# Designing a minibinder for a Vibrio deacylase

The target is the Cys-tRNA(Pro)/Cys-tRNA(Cys) deacylase from Vibrio.

Target sequence: MSMSVLFDVETFLVKSGIPFEAISFKVERGDGLLRINDGSIDPHTVYKTLALTGSSTGPLIAVVPLDTRLSYKKLAKVSGNRTVGLIPEDRLEETTGYIHGTNNPLGIWFTKQYPIFIDQQSIEPKRIYVSSGHLGRGVKIDIIHLTDLVDAKLYDLVE

Starting binder: MSEEQKEKLEKVKERLEKLNEKLSKRERKKVKKLIKALEKLIEVAKKNGKNSKEIKKLAEEYERMLDKVDLSPKMRAILIMFLYMIKMALA

Predicted structure:
Amino acid sequence: MSMSVLFDVETFLVKSGIPFEAISFKVERGDGLLRINDGSIDPHTVYKTLALTGSSTGPLIAVVPLDTRLSYKKLAKVSGNRTVGLIPEDRLEETTGYIHGTNNPLGIWFTKQYPIFIDQQSIEPKRIYVSSGHLGRGVKIDIIHLTDLVDAKLYDLVE
Amino acid sequence: MSEEQKEKLEKVKERLEKLNEKLSKRERKKVKKLIKALEKLIEVAKKNGKNSKEIKKLAEEYERMLDKVDLSPKMRAILIMFLYMIKMALA
């Protein structure tokens, strides 16, 4: 049984009284990438959640804009690892509790408490979309609330 | 209860102690009973194992107490998180 079934992001945010906007979006699967086909959403406010393993720390999480590329070198440096590498898709659910396309910082933090690193560009929009743990569902949340909840700091993480 | 479950509960207890140390006197007064309820829930879980009727009753009582206290959204979220961490340790 997936641990993500025991925790629901939207229910948690409602119960907490933390302001958020829930959204459903159409997901297209091209070349293994998720794409948003909704012109009303600024793509720079949509963040992907990547699961990695570090040579010294084991599993860790990077949250970066969907339209960017994670810098493995920058992540390794700020996380105190010599090297970092993506966790293979076929091991994601075992590692994070979520299937491909549904990784999210809130659910992973509450169930696994892996270290989470968020890209500093998130300051500019102030609110970002992340997956709610369900394919095609996201939540828009203030970055100040997100960083406090998942014990994260902001870093320069992108190429 | 497995050694892994005991270790997870000890980590939750340590996080709860760190939270209590960071609270202001005003905040600490507001959440004192909630912290004690979480501590009792952790101790009962360590002693009796999972899924006892006592654990279910204590968790429900904690949720009722949480609903009654006037808390900022951030503090409410943190206190909900502790209940989830205990539940996940017992799963």
């Amino acid at each position: 049984m997936s641990m993500s079934v025991l925790f629901d992001v939207e229910t948690f945010l409602v119960k907490s009284g933390i302001p958020f906007e829930a959204i459903s979006f159409k997901v297209e699967r091209g070349d293994g990438l998720l794409r948003i086909n909704d012109g009303s959403i600024d793509p720079h406010t949509v963040y992907k959640t990547l699961a990695l393993t570090g040579s010294s720390t084991g599993p860790l999480i990077a949250v970066v804009p969907l339209d960017t590329r994670l810098s493995y070198k920058k992540l390794a440096k700020v996380s105190g690892n010599r090297t970092v590498g993506l966790i293979p898709e076929d091991r994601l659910e075992e590692t994070t509790g979520y299937i491909h396309g549904t990784n999210n910082p809130l659910g992973i933090w509450f169930t696994k408490q892996y270290p989470i690193f968020i890209d500093q560009q998130s300051i500019e929009p102030k609110r970002i979309y992340v997956s709610s743990g369900h394919l095609g569902r996201g939540v828009k949340i203030d970055i100040i609330h997100l960083t406090d909840l998942v014990d994260a700091k902001l870093y320069d993480l992108v190429e | 209860m497995s050694e892994e479950q005991k270790e997870k509960l000890e980590k939750v207890k340590e996080r709860l102690e760190k939270l209590n140390e960071k609270l202001s006197k005003r905040e600490r007064k507001k959440v004192k009973k909630l912290i004690k309820a979480l501590e009792k829930l952790i101790e009962v879980a360590k002693k009796n194992g999972k899924n006892s009727k006592e654990i279910k009753k204590l968790a429900e009582e904690y949720e009722r107490m949480l609903d009654k206290v006037d808390l900022s959204p951030k503090m409410r979220a943190i206190l909900i998180m502790f209940l989830y961490m205990i539940k996940m340790a017992l799963a």

All structures and binding effects here are computed rather than measured, and may be mistaken.

## 1. Met85 to serine

Problem: The binder's Met85, on helix 4, grazes the target's Phe110 and Gln113. What does serine do in its place?

Solution: Predicted binding is about the same, so the starting binder remains the parent sequence. Ser85 makes no lasting contact, which suggests that methionine's light touch adds little in this pose.

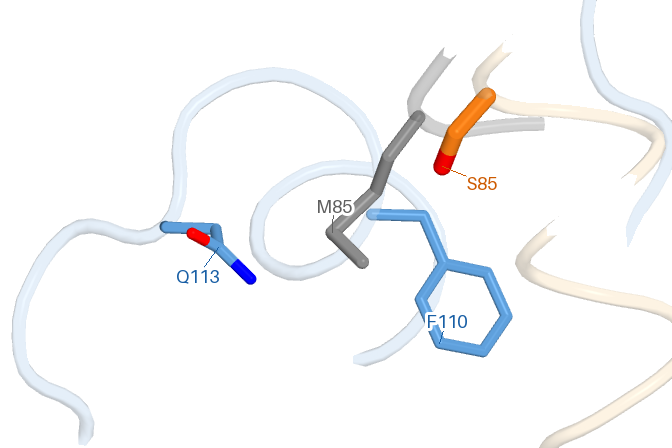
Serine in place of binder Met85 near Phe110 and Gln113, with the old side chain gray, the new one orange and target residues blue. Dashes in these pictures mark polar contacts in a single prediction; only those that persist from model to model count as bonds in the text.

## 2. Lys74 to glycine

Problem: On binder helix 4, Lys74 rests against the target's Asp148 and forms a salt bridge with it. What happens with glycine here?

Solution: Predicted binding hardly moves, and the change is set aside. Gly74 only brushes the target's Ile18 and His145. The salt bridge seems dispensable in this pose, perhaps because water competes for both charges.

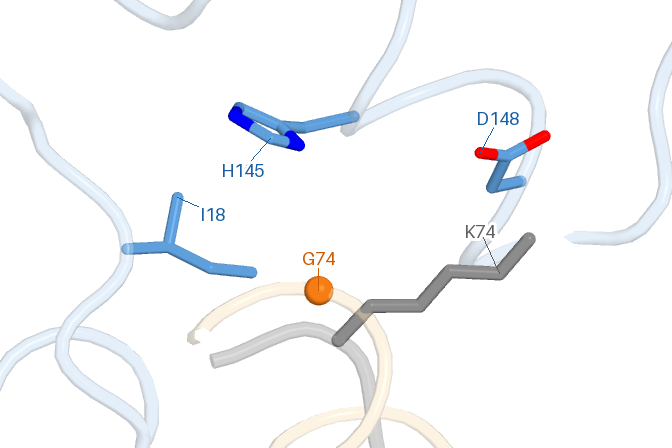
Glycine in place of binder Lys74, with target Ile18, His145 and Asp148.

## 3. Met81 to tyrosine

Problem: The binder's Met81, on helix 4, lies against the target's Phe110. How does tyrosine compare?

Solution: Predicted binding is weaker, so methionine stays. The variant has no reliable pose to inspect, but a rigid ring with a polar hydroxyl may fit poorly where a flexible, nonpolar chain sat.

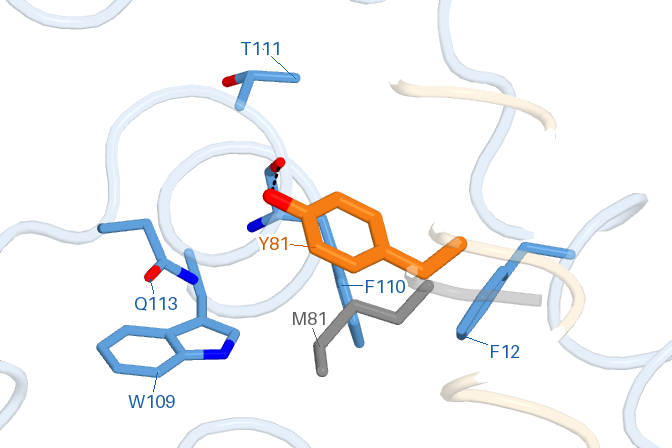
Tyrosine in place of binder Met81, with target Phe12, Trp109, Phe110, Thr111 and Gln113.

## 4. Pro73 to isoleucine

Problem: Pro73, at the start of binder helix 4, touches the target's Gly17 and Ile18. What follows from isoleucine in its place?

Solution: There is no clear difference in predicted binding, and proline stays. Ile73 keeps only the contact with target Ile18, so one nonpolar side chain apparently serves about as well as the other.

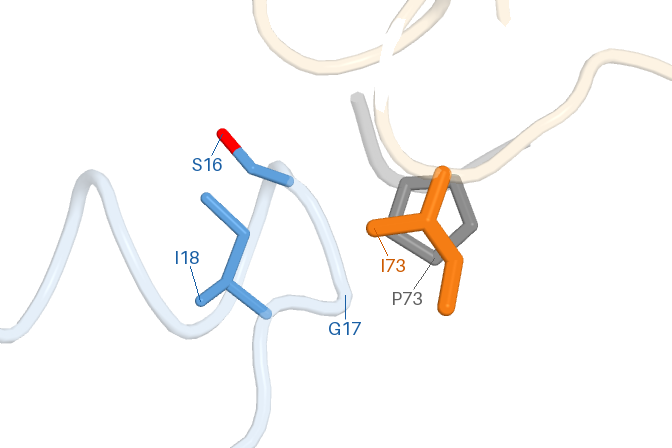
Isoleucine in place of binder Pro73, with target Ser16, Gly17 and Ile18.

## 5. Arg15 to glutamine

Problem: From binder helix 1, Arg15 leans on Gln113 in a target loop and hydrogen bonds to it. How does glutamine fare?

Solution: The variant matches the parent sequence in predicted binding and is not adopted. Gln15 keeps the hydrogen bond, suggesting that a neutral polar group suffices in this pose.

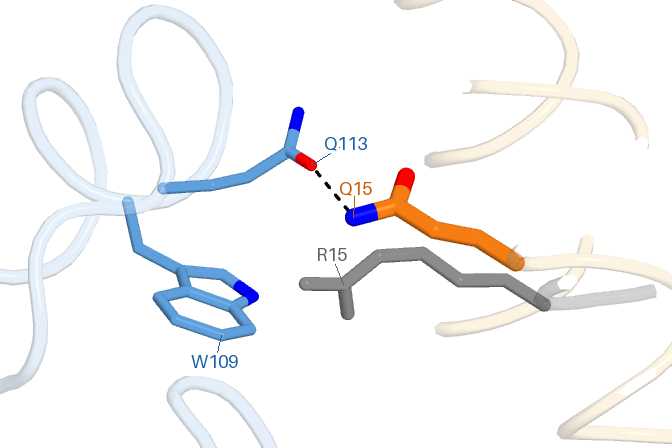
Glutamine in place of binder Arg15, with target Trp109 and Gln113.

## 6. Met85 to aspartate

Problem: What if aspartate replaces the binder's Met85, which lightly touches the target's Phe110 and Gln113?

Solution: Predicted binding is much weaker, and the change is dropped. No dependable pose emerges. Since serine is tolerated, losing methionine is an unlikely cause. Aspartate's charge may be costly beside an aromatic surface, and it is also a poor helix former.

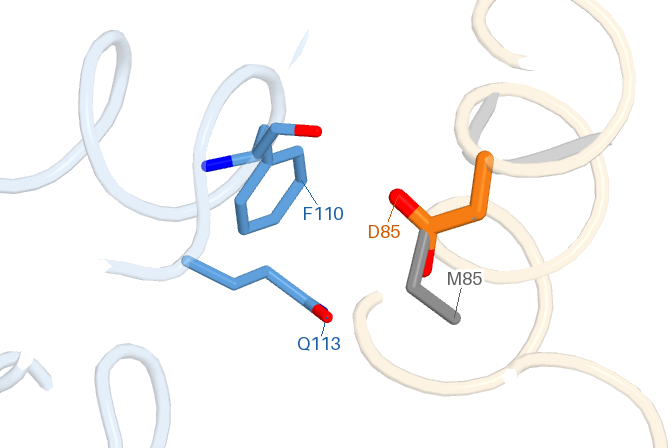
Aspartate in place of binder Met85, laid onto the parent sequence's pose, with target Phe110 and Gln113.

## 7. Pro73 to alanine

Problem: The binder's Pro73 meets the target's Gly17 and Ile18. What is the effect of alanine here?

Solution: Predicted binding holds level, and the parent sequence stands. Ala73 touches only target Gly17. Isoleucine and alanine each give up a different contact at no evident cost, so neither contact looks essential.

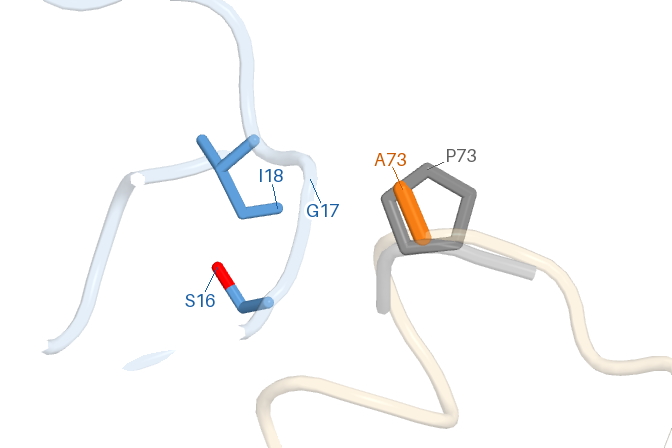
Alanine in place of binder Pro73, with target Ser16, Gly17 and Ile18.

## 8. Met88 to glutamate

Problem: Near the end of binder helix 4, Met88 nestles against the target's Met3, Leu6 and Thr111. What does glutamate do there?

Solution: It leaves predicted binding much as it was and is not kept. Glu88 retains only target Thr111, while the binder's Tyr84 picks up target Leu6. This position may be exposed enough for a charge to stay in water.

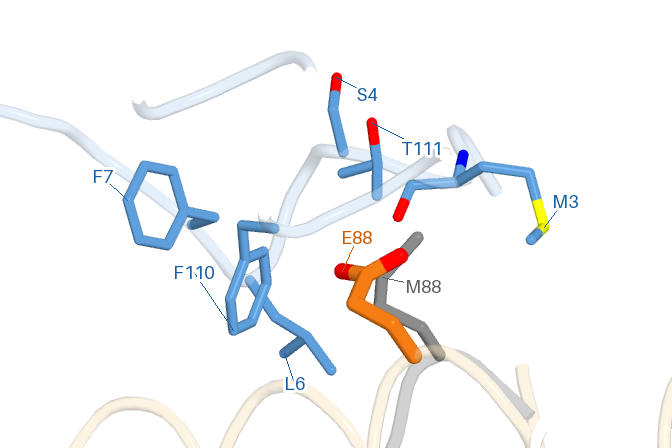
Glutamate in place of binder Met88, with target Met3, Ser4, Leu6, Phe7, Phe110 and Thr111.

## 9. Met88 to tryptophan

Problem: How does tryptophan compare with the binder's Met88 against the target's Met3, Leu6 and Thr111?

Solution: Predicted binding is essentially unchanged, so methionine remains. Trp88 reaches the same target residues. Tolerance of both a large ring and a charge suggests an open rim of the interface.

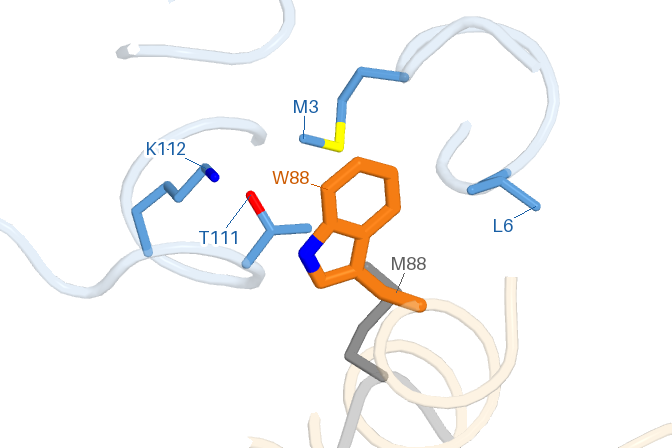
Tryptophan in place of binder Met88, with target Met3, Leu6, Thr111 and Lys112.

## 10. Ile80 to histidine

Problem: Ile80, on binder helix 4, sits against Phe12, Lys15 and Ser16 on a target helix. What comes of histidine in its place?

Solution: The result is weaker predicted binding, and isoleucine stays. The pose is too uncertain to assign contacts. A polar ring may suit this spot less than a compact hydrocarbon does.

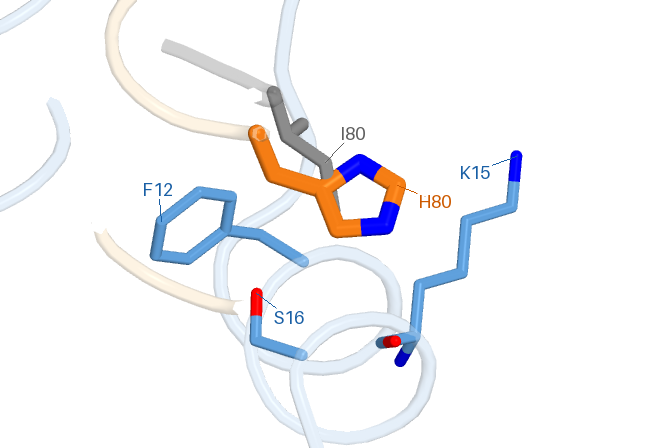
Histidine in place of binder Ile80, with target Phe12, Lys15 and Ser16.

## 11. Asn48 to glutamine and Tyr84 to methionine

Problem: The binder's Asn48, on helix 2, has no stable target contact, while Tyr84, on helix 4, lies against the target's Phe7. What happens with glutamine in place of Asn48 and methionine in place of Tyr84?

Solution: Predicted binding is much stronger, and this variant becomes the parent sequence. Gln48 makes no stable contact either, but Met84 spreads across the target's Phe7, Asp8, Thr11 and Phe12.

The pose also shifts. The binder's Arg15 gains a hydrogen bond to the backbone of target Phe110, Lys74 a salt bridge to target Asp151, and Met81 a contact with target Phe7. The binder's Pro73 leaves target Gly17, and Ile80 leaves target Phe12. Flexible methionine may let the helix settle more snugly, but neither change is tested alone, so the gain belongs to the pair.

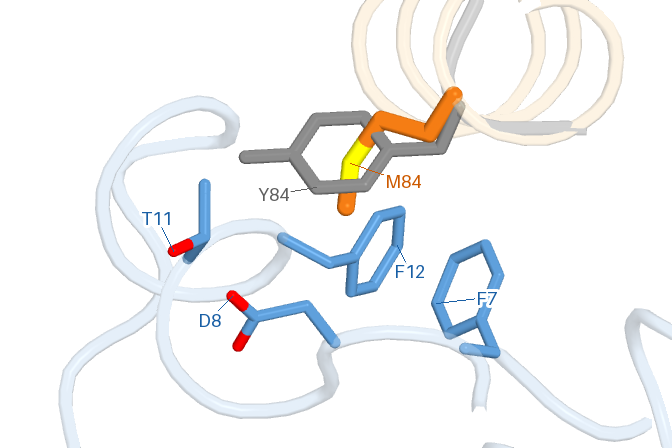
Methionine in place of binder Tyr84, with the old binder laid onto the new pose beside target Phe7, Asp8, Thr11 and Phe12.

## 12. Ile80 to valine

Problem: The binder's Ile80 now touches the target's Lys15 and Ser16. How does valine, one carbon smaller, fare?

Solution: Valine gives stronger predicted binding and joins the parent sequence. Val80 keeps target Lys15 and trades Ser16 for Phe12. Together with the histidine result, this suggests a tight spot that prefers a small nonpolar side chain.

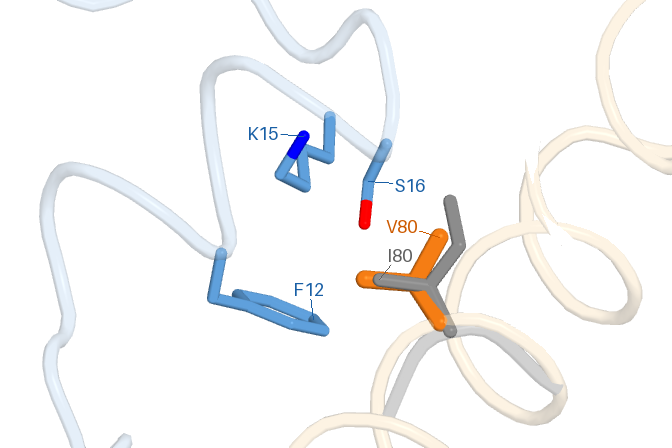
Valine in place of binder Ile80, with target Phe12, Lys15 and Ser16.

## 13. Lys8 to arginine and Ala77 to aspartate

Problem: Lys8, on binder helix 1, has no regular target partner, and Ala77, on helix 4, rests on the target's Phe12. What follows from arginine in place of Lys8 and aspartate in place of Ala77?

Solution: Predicted binding is far weaker, and the pair is discarded. No trustworthy pose is found. A charge pressed against target Phe12 could be responsible, though this variant cannot separate the two changes.

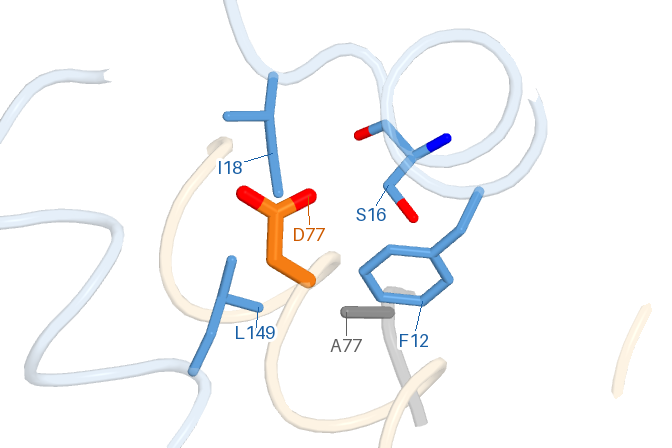
Aspartate in place of binder Ala77, with target Phe12, Ser16, Ile18 and Leu149.

## 14. Lys8 to arginine

Problem: The binder's Lys8 makes no lasting target contact. What does arginine do there on its own?

Solution: Predicted binding stays about level, and lysine is retained. Arg8 finds no partner, while the binder's Lys87 comes near the target's like-charged Lys15. This points to Asp77 as the cause of the previous loss, probably through burying a charge against a nonpolar ring.

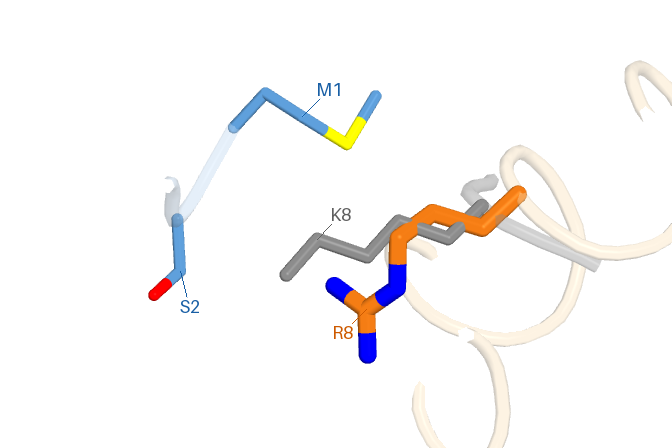
Arginine in place of binder Lys8, with target Met1 and Ser2.

## 15. Glu7 to arginine

Problem: Glu7, on binder helix 1, has no steady contact with the target. What is the effect of reversing its charge with arginine?

Solution: Little changes in predicted binding, and the parent sequence stands. Arg7 is also out of contact, so its charge is probably too distant to matter.

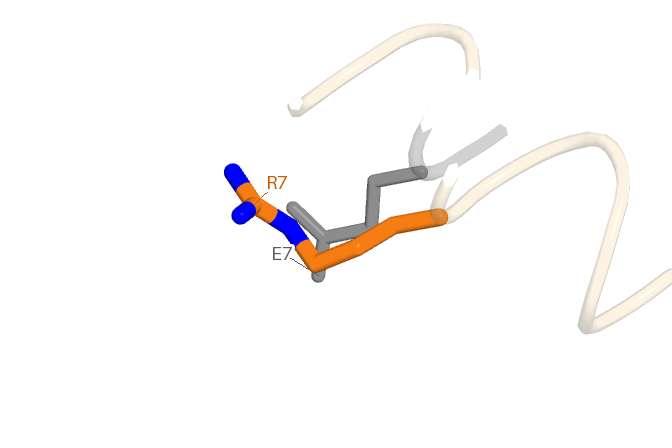
Arginine in place of binder Glu7, with no target residue close enough to draw.

## 16. Lys74 to glutamine

Problem: The binder's Lys74 now lies against target Asp148, hydrogen bonds to its backbone and forms a salt bridge with target Asp151. How does glutamine compare?

Solution: With glutamine, predicted binding is weaker, so lysine stays. Gln74 only skims target Asp148, losing both polar links. Glycine was tolerated before the pose shifted, so lysine may matter more now that it engages this acidic patch more fully.

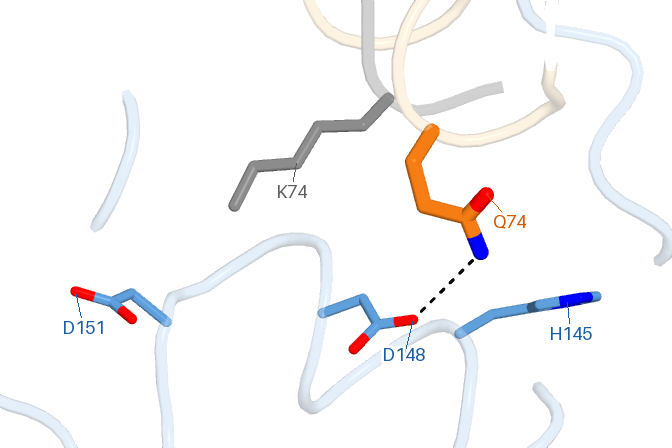
Glutamine in place of binder Lys74, with target His145, Asp148 and Asp151.

## 17. Arg15 to glutamate

Problem: The binder's Arg15 hydrogen bonds to the backbone of target Phe110 and rests against target Gln113. What happens with glutamate in its place?

Solution: Much weaker binding is predicted, and arginine is kept. Glu15 scarcely reaches target Gln113, and the backbone bond is gone. Arginine and the glutamine tolerated in the earlier pose can both donate hydrogen bonds. Charged glutamate cannot, and it may repel a backbone carbonyl oxygen.

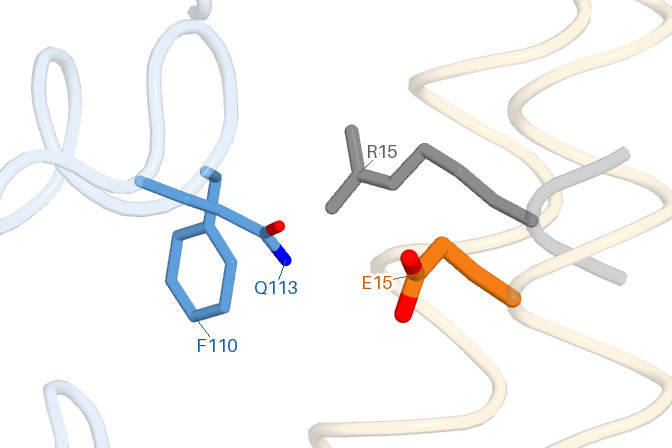
Glutamate in place of binder Arg15, with target Phe110 and Gln113.

## 18. Met85 to leucine

Problem: In the current pose, the binder's Met85 contacts the target's Phe7 and Thr111. What does leucine do here?

Solution: Predicted binding is stronger, and leucine enters the parent sequence. Leu85 keeps target Phe7, while the binder's Met88 takes up target Thr111 and Lys87 approaches target Lys15. The contacts alone do not explain the gain. Leucine may fit the ring better and steady the helix, consistent with aspartate's poor showing, while serine was tolerated when this position was scarcely engaged.

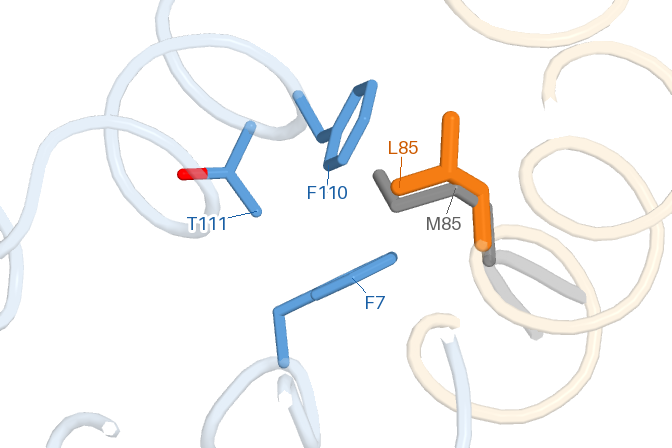
Leucine in place of binder Met85, with target Phe7, Phe110 and Thr111.

## What this target wants from a binder

The best design carries Gln48, Val80, Met84 and Leu85. Its predicted binding is much stronger than the starting binder's, and its interface is modelled with confidence.

Final binder: MSEEQKEKLEKVKERLEKLNEKLSKRERKKVKKLIKALEKLIEVAKKQGKNSKEIKKLAEEYERMLDKVDLSPKMRAILVMFLMLIKMALA

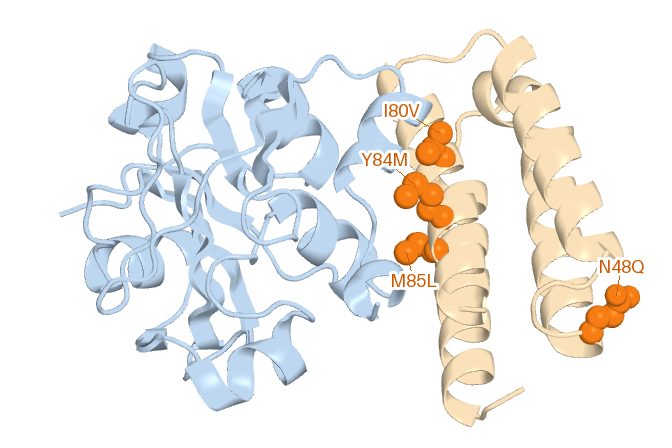
The final complex, with the target pale blue, the binder pale orange and side chains that differ from the start as orange spheres.

The predictions favor a nonpolar face on binder helix 4 covering the target's Phe7, Phe12 and Phe110. That face has small side chains at 77 and 80 (alanine and valine), flexible methionines at 81 and 84, and leucine at 85, although Met84 was only tested together with Gln48.

Around this core, they favor a hydrogen bond donor at binder position 15, with arginine reaching the target's Phe110 backbone and Gln113, and lysine at 74 beside the target's Asp148 and Asp151. The final model also pairs binder Glu63 with target Lys15, an untested salt bridge. Binder positions 7 and 8 tolerate arginine, and 73 and 88 accept varied side chains in the starting pose.

The predictions argue against negative charge at binder positions 15, 77 and 85, histidine at 80, tyrosine at 81 and, in the shifted pose, glutamine at 74.